# Reading the interface of a minibinder against an alkaline shock protein

The binder covers a surface where strands and loops near the target's N-terminus lie beside helices, with both hydrophobic and charged side chains exposed. The target is an alkaline shock protein from Thermotogota, and the 64-residue minibinder meets it with two helices, a loop and a short strand.

Target sequence: MKIMLEHGELEITVEALKKIVYLATVESYGTVGIGESRSFFERIFGGDKGIKIEELEDSSLNVDVYIEVEYGVNIKEVARNIADNVAHKLKTLAGCENLNITVHVVGIK

Starting binder sequence: PSYLERIRRLLYKEVEEEEEEEDEGSVRRKYPKSVKYFKMIMKFVKMLEKYDDADLEKYFIIKQ

The predicted pose of the binder on its target:
């Protein structure tokens, strides 16, 4: 994501966007997960492999987050909390306006 | 200068070129967009510090 200035440009990299999404997911899942540490996401998907970001020409972002949840958790609530926090952090930390955030539950552990 | 200071200078460069007598207080009204961007970057930097990540060159690229 590029910020054009009169005498140059400042780029917010895809790596920055992925980091924001990663940390927002860990914060949310760590607060609603049952008995799990925040490293759960890293163990299953190797860090940022469970995050896909597509930046469109109209400055929209398509964000896909892939998680596993614990047996017995409220999947809908976990997904909603993650999506809400991801949207909030992308807006406040990177100025993203048009966000399409999908949380994919790919398994139960 | 730190990489963060280089980012700050780029965002406020128009002020430095237009004014010979610089005062920190006068910049905000003339370039509110640049102030907004710097505030967002500072929030992200604080978040990174919370998780012991200080590699700003990975997340922000300056080009002229």
């Amino acid at each position: 994501m590029k910020i054009m200035l009169e005498h140059g440009e400042l780029e917010i990299t895809v790596e920055a966007l992925k980091k924001i999404v990663y940390l927002a997911t860990v914060e949310s899942y760590g607060t609603v997960g049952i008995g799990e540490s925040r490293s759960f996401f890293e163990r299953i998907f190797g860090g940022d492999k469970g995050i896909k970001i597509e930046e469109l020409e109209d400055s929209s972002l398509n964000v896909d987050v892939y998680i596993e949840v614990e047996y017995g958790v409220n999947i809908k609530e976990v997904a909603r909390n993650i999506a809400d926090n991801v949207a909030h952090k992308l807006k406040t930390l990177a100025g993203c306006e048009n966000l399409n955030i999908t949380v994919h539950v790919v398994g139960i552990k | 200068p730190s990489y963060l200071e280089r980012i700050r200078r780029l965002l406020y460069k128009e002020v430095e070129e237009e004014e010979e007598e610089e005062d920190e207080g006068s910049v905000r009204r003339k370039y509110p967009k640049s102030v907004k961007y710097f505030k967002m970057i500072m929030k992200f930097v604080k978040m990174l510090e919370k998780y012991d990540d200080a590699d700003l060159e990975k997340y922000f690229i300056i080009k002229q």

All structures and mutation effects here come from computer prediction, not measurement. Each mutant is a variant of the current lead, the best binder so far, beginning with the starting sequence.

## Phe44Ala

Q: What does Phe44Ala, in the binder's second helix, do?

A: It is predicted to be harmful, so Phe44 stays. The ring lies against target Ala16, Lys19, Ile20 and Leu93, whereas alanine reaches only Leu93 and probably leaves a hydrophobic hollow unfilled. Binder Asp53 also loses its salt bridge to target Lys19.

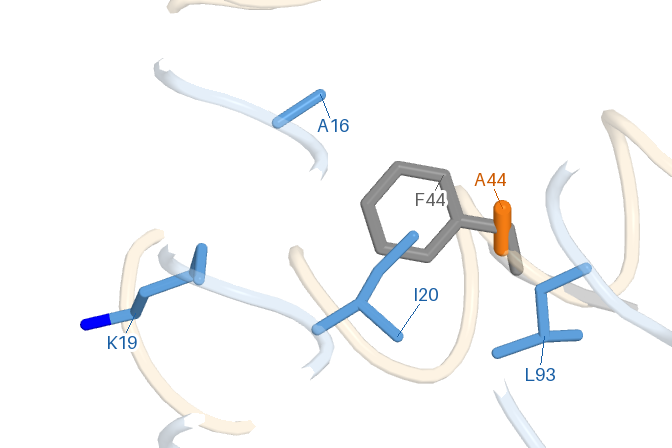
Phe44Ala is shown with the old side chain in gray, the new one in orange, and target Ala16, Lys19, Ile20 and Leu93 in blue. Throughout, dashed lines are the polar contacts of just the one model drawn; the discussion ignores those that don't recur across predictions.

## Leu10Phe

Q: How does Leu10Phe, in the binder's first helix, fare?

A: This mutant ranks better and becomes the current lead. Leucine touches target Leu5 and His7. Phenylalanine keeps both, extends across target Gly8, Glu9 and Leu10, and gains a backbone hydrogen bond to His7. The broad ring seems to cover this turn and its flanking strands more fully.

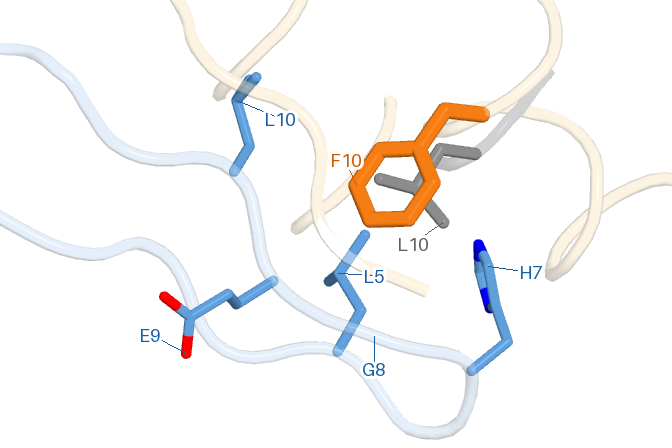
Leu10Phe appears beside target Leu5, His7, Gly8, Glu9 and Leu10.

## Tyr59Met + Ile61His

Q: What follows from Tyr59Met + Ile61His, in the binder's loop and strand?

A: The pair is predicted to be tolerated, but is not carried forward. Met59 gives up contact with target Glu15, while His61 adds a hydrogen bond to target Glu11. Their backbone bonds to target Thr13 and Glu11 persist, which may explain the even result. Elsewhere, binder Asp53 loses its salt bridge, and binder Tyr51 and Lys58 leave target Leu23 and Glu15, respectively.

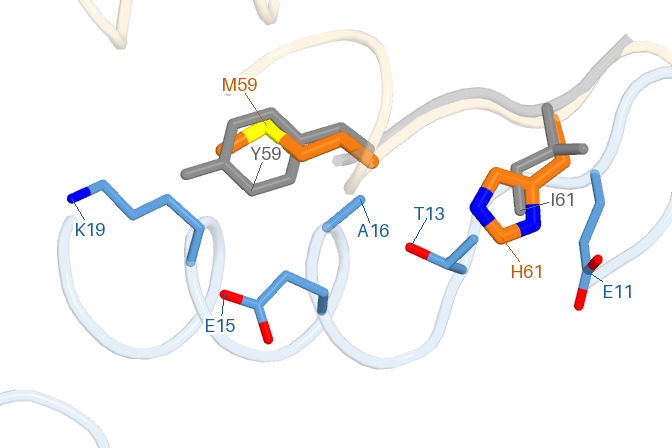
Tyr59Met + Ile61His is drawn with target Glu11, Thr13, Glu15, Ala16 and Lys19.

## Lys63Arg

Q: Does Lys63Arg, in the binder's strand, make a difference?

A: It ranks about the same, and lysine is kept. Arginine avoids lysine's closeness to the like charge of target Lys2, but either residue pairs its backbone with target Glu9 and forms salt bridges to Glu9 and Glu11. Both positive side chains appear to suit this acidic stretch.

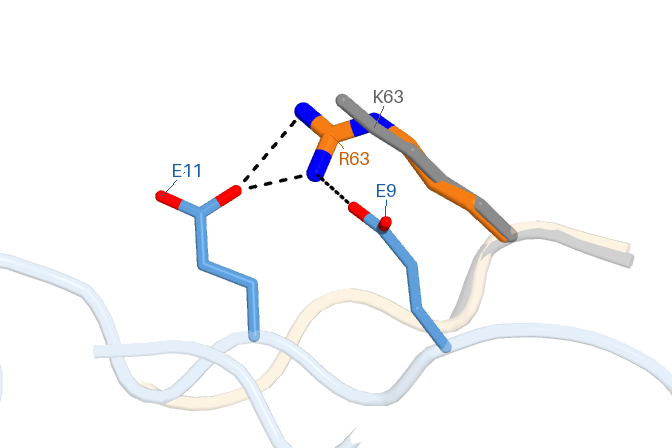
Lys63Arg is shown with target Glu9 and Glu11.

## Asp53Pro

Q: What is the effect of Asp53Pro in the binder's loop?

A: It is expected to reduce affinity and is dropped. Aspartate forms a salt bridge with target Lys19, while proline has no lasting contact with the target. Tyr59Met + Ile61His loses that bridge without a net cost, so the complete loss of contact or proline's rigid backbone may matter more.

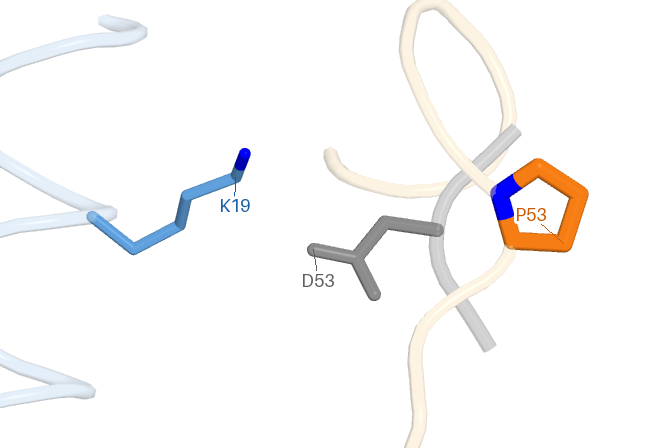
Asp53Pro appears with target Lys19.

## Tyr59Phe + Phe60Val

Q: How does Tyr59Phe + Phe60Val, where the binder's loop joins its strand, compare?

A: It ranks worse, leaving the current lead in place. Phe59 preserves tyrosine's contacts, but position 60 trades target Ile12 for target Leu10. The smaller valine's failure to reach Ile12 is a plausible cause, though neither mutation is tested alone.

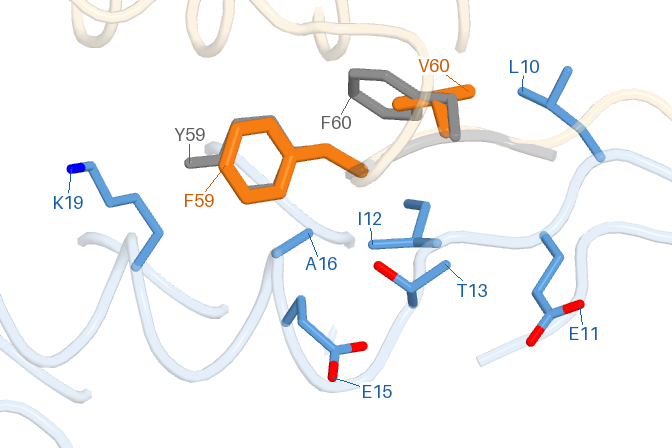
Tyr59Phe + Phe60Val is drawn with target residues including Leu10, Ile12, Thr13 and Lys19.

## Leu48Tyr + Tyr51Leu

Q: What happens when Leu48Tyr + Tyr51Leu swaps side chains in the binder's second helix?

A: The swap is predicted to be damaging and is set aside. Tyr48 keeps leucine's contact with target Lys19, reaches Leu23, and hydrogen-bonds to the backbone of Lys19 and Ile20. However, Leu51 loses target Leu23, binder Phe44 loses target Leu93, and binder Phe10 loses target Leu10 and its hydrogen bond to His7. Fitting the larger ring may shift the binder at the expense of other sites.

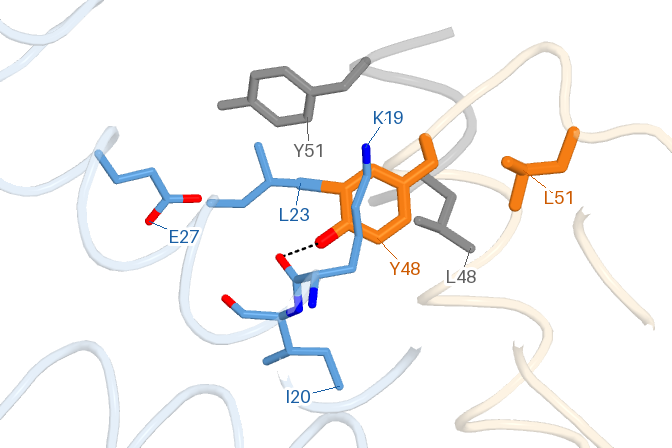
Leu48Tyr + Tyr51Leu is shown with target Lys19, Ile20, Leu23 and Glu27.

## Glu14Gln

Q: What comes of removing a charge from the binder's first helix with Glu14Gln?

A: The mutation is predicted to be harmful, so glutamate remains. Glutamine removes a like-charge pairing with target Glu6 and touches target His7, but binder Lys13 loses His7 and binder Phe44 loses target Leu93. Other contacts are gained, and the balance does not clearly explain the result.

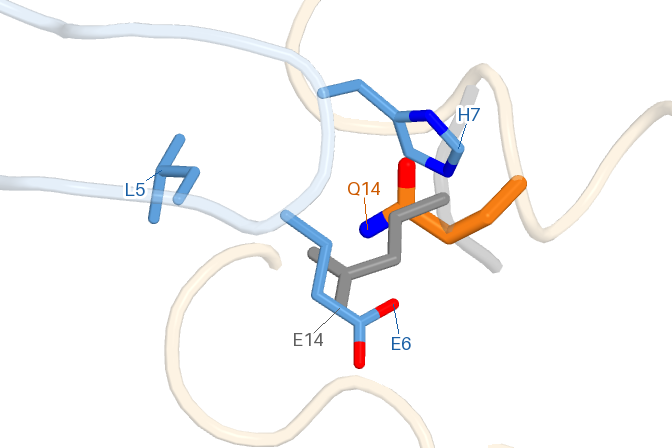
Glu14Gln appears beside target Leu5, Glu6 and His7.

## Phe10Trp + Leu48Asp

Q: How does the binder respond to Phe10Trp + Leu48Asp, one mutation in each helix?

A: This mutant ranks far worse and is discarded. Tryptophan covers much of phenylalanine's site but loses target Leu10 and the backbone bond to target His7. Asp48 adds a salt bridge to target Lys19, yet binder Phe44 and Tyr51 lose target Leu93 and Leu23, respectively. An oversized ring, a charge among hydrophobic residues, or both could be responsible.

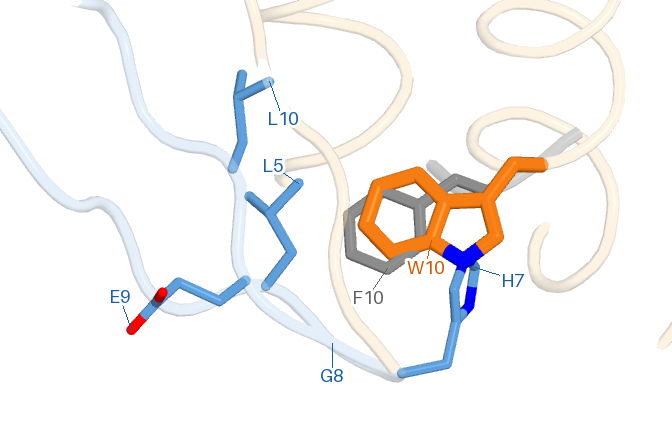
Phe10Trp is drawn with target Leu5, His7, Gly8, Glu9 and Leu10.

## Lys13Arg

Q: Where does Lys13Arg, in the binder's first helix, leave the design?

A: It is predicted to be harmless, and the current lead is unchanged. Both residues rest against target His7, suggesting that either long, positive side chain serves.

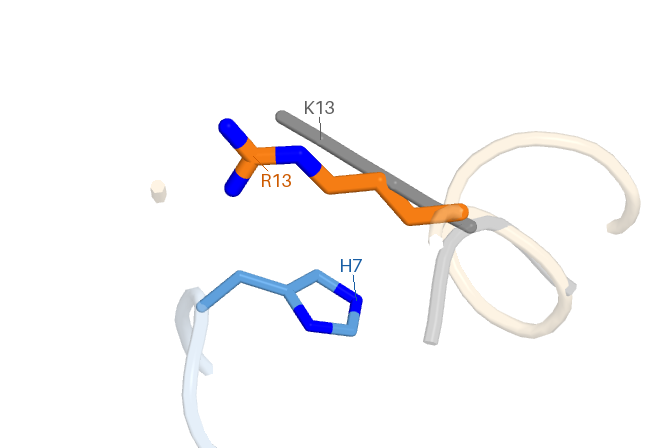
Lys13Arg is shown next to target His7.

## Met40Leu + Lys58Ala

Q: What results from Met40Leu + Lys58Ala, in the binder's second helix and loop?

A: Together they are expected to reduce affinity, and neither is kept. Position 40 moves from target Leu93 and Ala94 to Thr92 and Leu93. Ala58 keeps the backbone bond to target Thr13 but loses Glu15. Binder Phe10 also loses target Leu10 and its hydrogen bond to His7, so the cost may come from a wider shift.

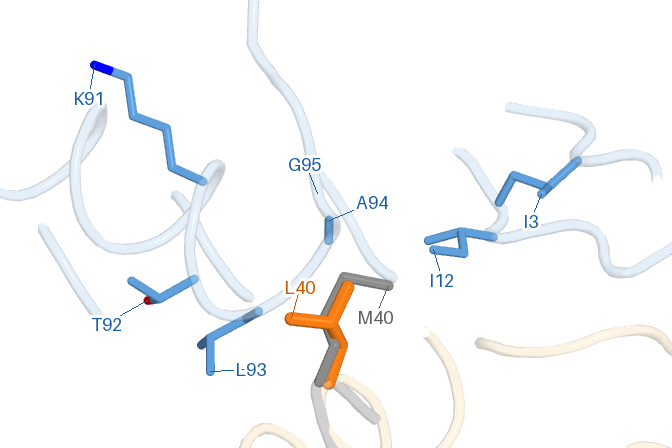
Met40Leu appears with target Ile3, Ile12 and Lys91 through Gly95.

## Met40Gln + Leu48Ile

Q: How does Met40Gln + Leu48Ile, within the binder's second helix, turn out?

A: The combination is predicted to be tolerated, though it is not adopted. Gln40 keeps target Leu93 and loses Ala94, so that loss need not be costly. Ile48 retains target Lys19 and picks up Leu23 as binder Tyr51 leaves it, perhaps preserving the hydrophobic cover.

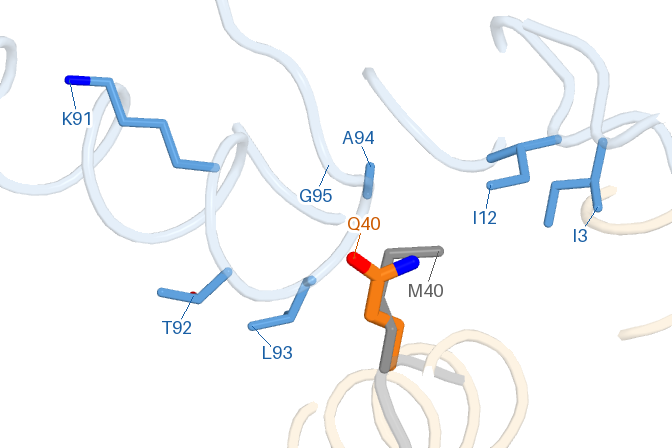
Met40Gln is drawn with target Ile3, Ile12 and Lys91 through Gly95.

## Pro32Arg + Lys43Arg

Q: What does Pro32Arg + Lys43Arg do in the binder's second helix?

A: The pair is predicted to be advantageous, and both mutations join Phe10 in the current lead. Lys43 only grazes target Thr92 and Leu93, whereas the longer arginine hydrogen-bonds to the Thr92 backbone and lies against Leu93. This could explain the gain. Position 32 has no steady target contact in either form, but replacing proline might affect the helix, so the credit cannot be divided.

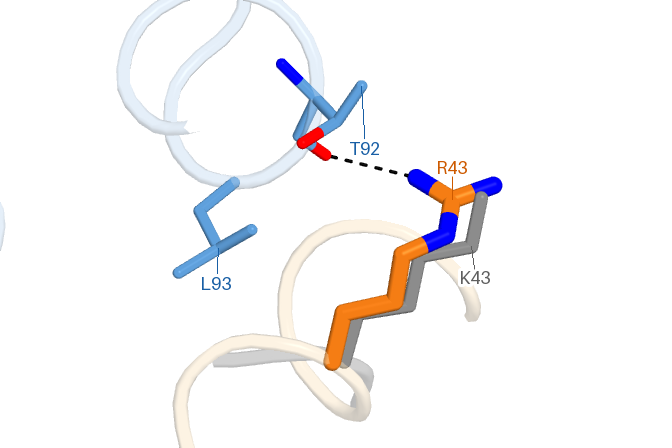
Lys43Arg is shown with target Thr92 and Leu93.

## Tyr12Leu

Q: What is the outcome of Tyr12Leu in the binder's first helix?

A: It ranks worse, so Tyr12 stays. Neither residue holds a contact with the target, yet binder Phe44 loses target Lys19 and binder Met47 loses target Leu93. Tyrosine may support the binder's own fold, though the contacts cannot establish this.

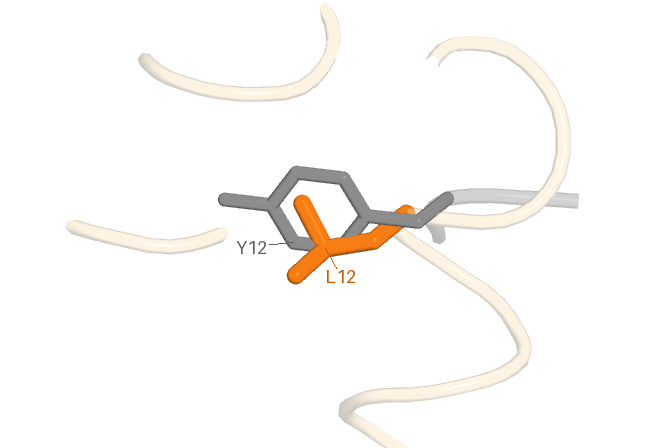
Tyr12Leu is shown with no target residue near enough to draw.

## Glu14Met + Ile62Lys

Q: How does Glu14Met + Ile62Lys, in the binder's first helix and strand, fare?

A: It is predicted to be severely damaging and is rejected. In the current lead, Glu14 touches target Leu5, Glu6 and His7 and hydrogen-bonds to the Glu6 backbone, while Ile62 just brushes target Glu9 and Leu10. The mutant cannot be placed reliably on the target, so its contacts offer no explanation. Glu14Gln suggests that losing glutamate contributes, but Lys62 may also matter.

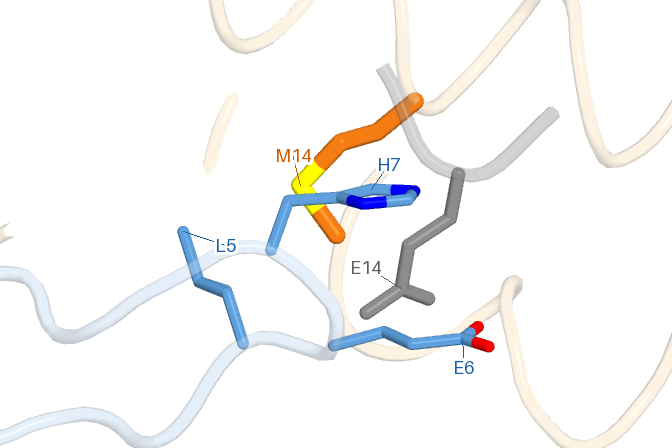
Glu14Met appears with target Leu5, Glu6 and His7.

## Asp53Tyr + Tyr59Asp

Q: What happens when Asp53Tyr + Tyr59Asp exchanges side chains in the binder's loop?

A: The exchange ranks about level with the current lead and is not retained. Tyr53 touches target Tyr22 and Leu23 and makes a backbone hydrogen bond to Lys19. Asp59 loses target Glu15, keeps the backbone bonds to Thr13, and takes over the salt bridge to Lys19. The negative charge can apparently come from either position.

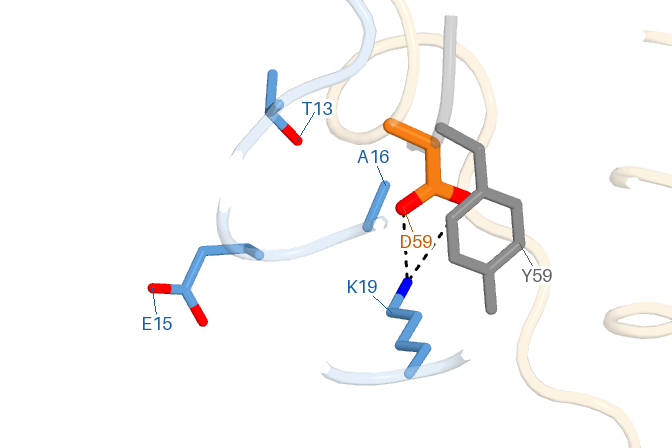
Tyr59Asp is drawn with target Thr13, Glu15, Ala16 and Lys19.

## The final design

The best design carries Leu10Phe + Pro32Arg + Lys43Arg. It ranks far better than the start, and its interface is predicted with confidence.

Final binder sequence: PSYLERIRRFLYKEVEEEEEEEDEGSVRRKYRKSVKYFKMIMRFVKMLEKYDDADLEKYFIIKQ

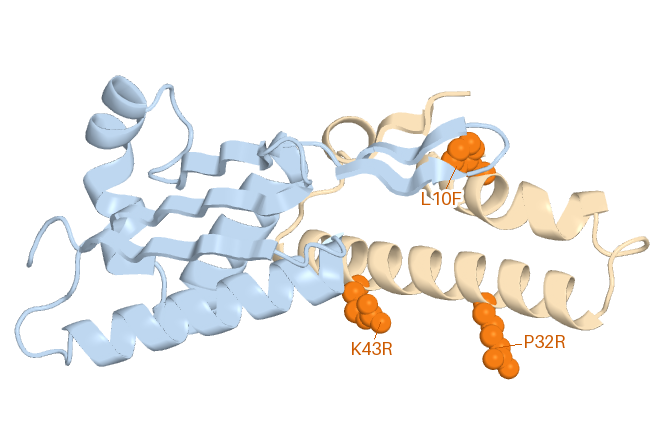
The whole final complex shows the target in pale blue and the binder in pale orange, with side chains that differ from the start as orange spheres.

## What this target wants from a binder

The predictions favor a phenylalanine on each binder helix: Phe10 across target Leu5 and His7 through Leu10, and Phe44 among target Ala16, Lys19, Ile20 and Leu93. Binder Met40, Met47, Leu48 and Tyr51 extend the hydrophobic cover. Arg43, favored together with Arg32, adds a hydrogen bond to the backbone of target Thr92.

They also favor backbone pairing of binder positions 59, 61 and 63 with target Thr13, Glu11 and Glu9. These side chains have some freedom, with lysine or arginine at 63 matching the target's glutamates, while binder Phe60 covers target Ile12. An aspartate at binder 53 or 59 can meet target Lys19, although that salt bridge appears dispensable.

In the binder, the predictions argue against alanine at 44, proline at 53, glutamine in place of Glu14 despite its like-charged neighbor, and leucine in place of Tyr12 despite its distance from the target. Tryptophan at 10, aspartate or tyrosine at 48, valine at 60, methionine at 14 and lysine at 62 also call for caution, though each is seen only alongside another mutation.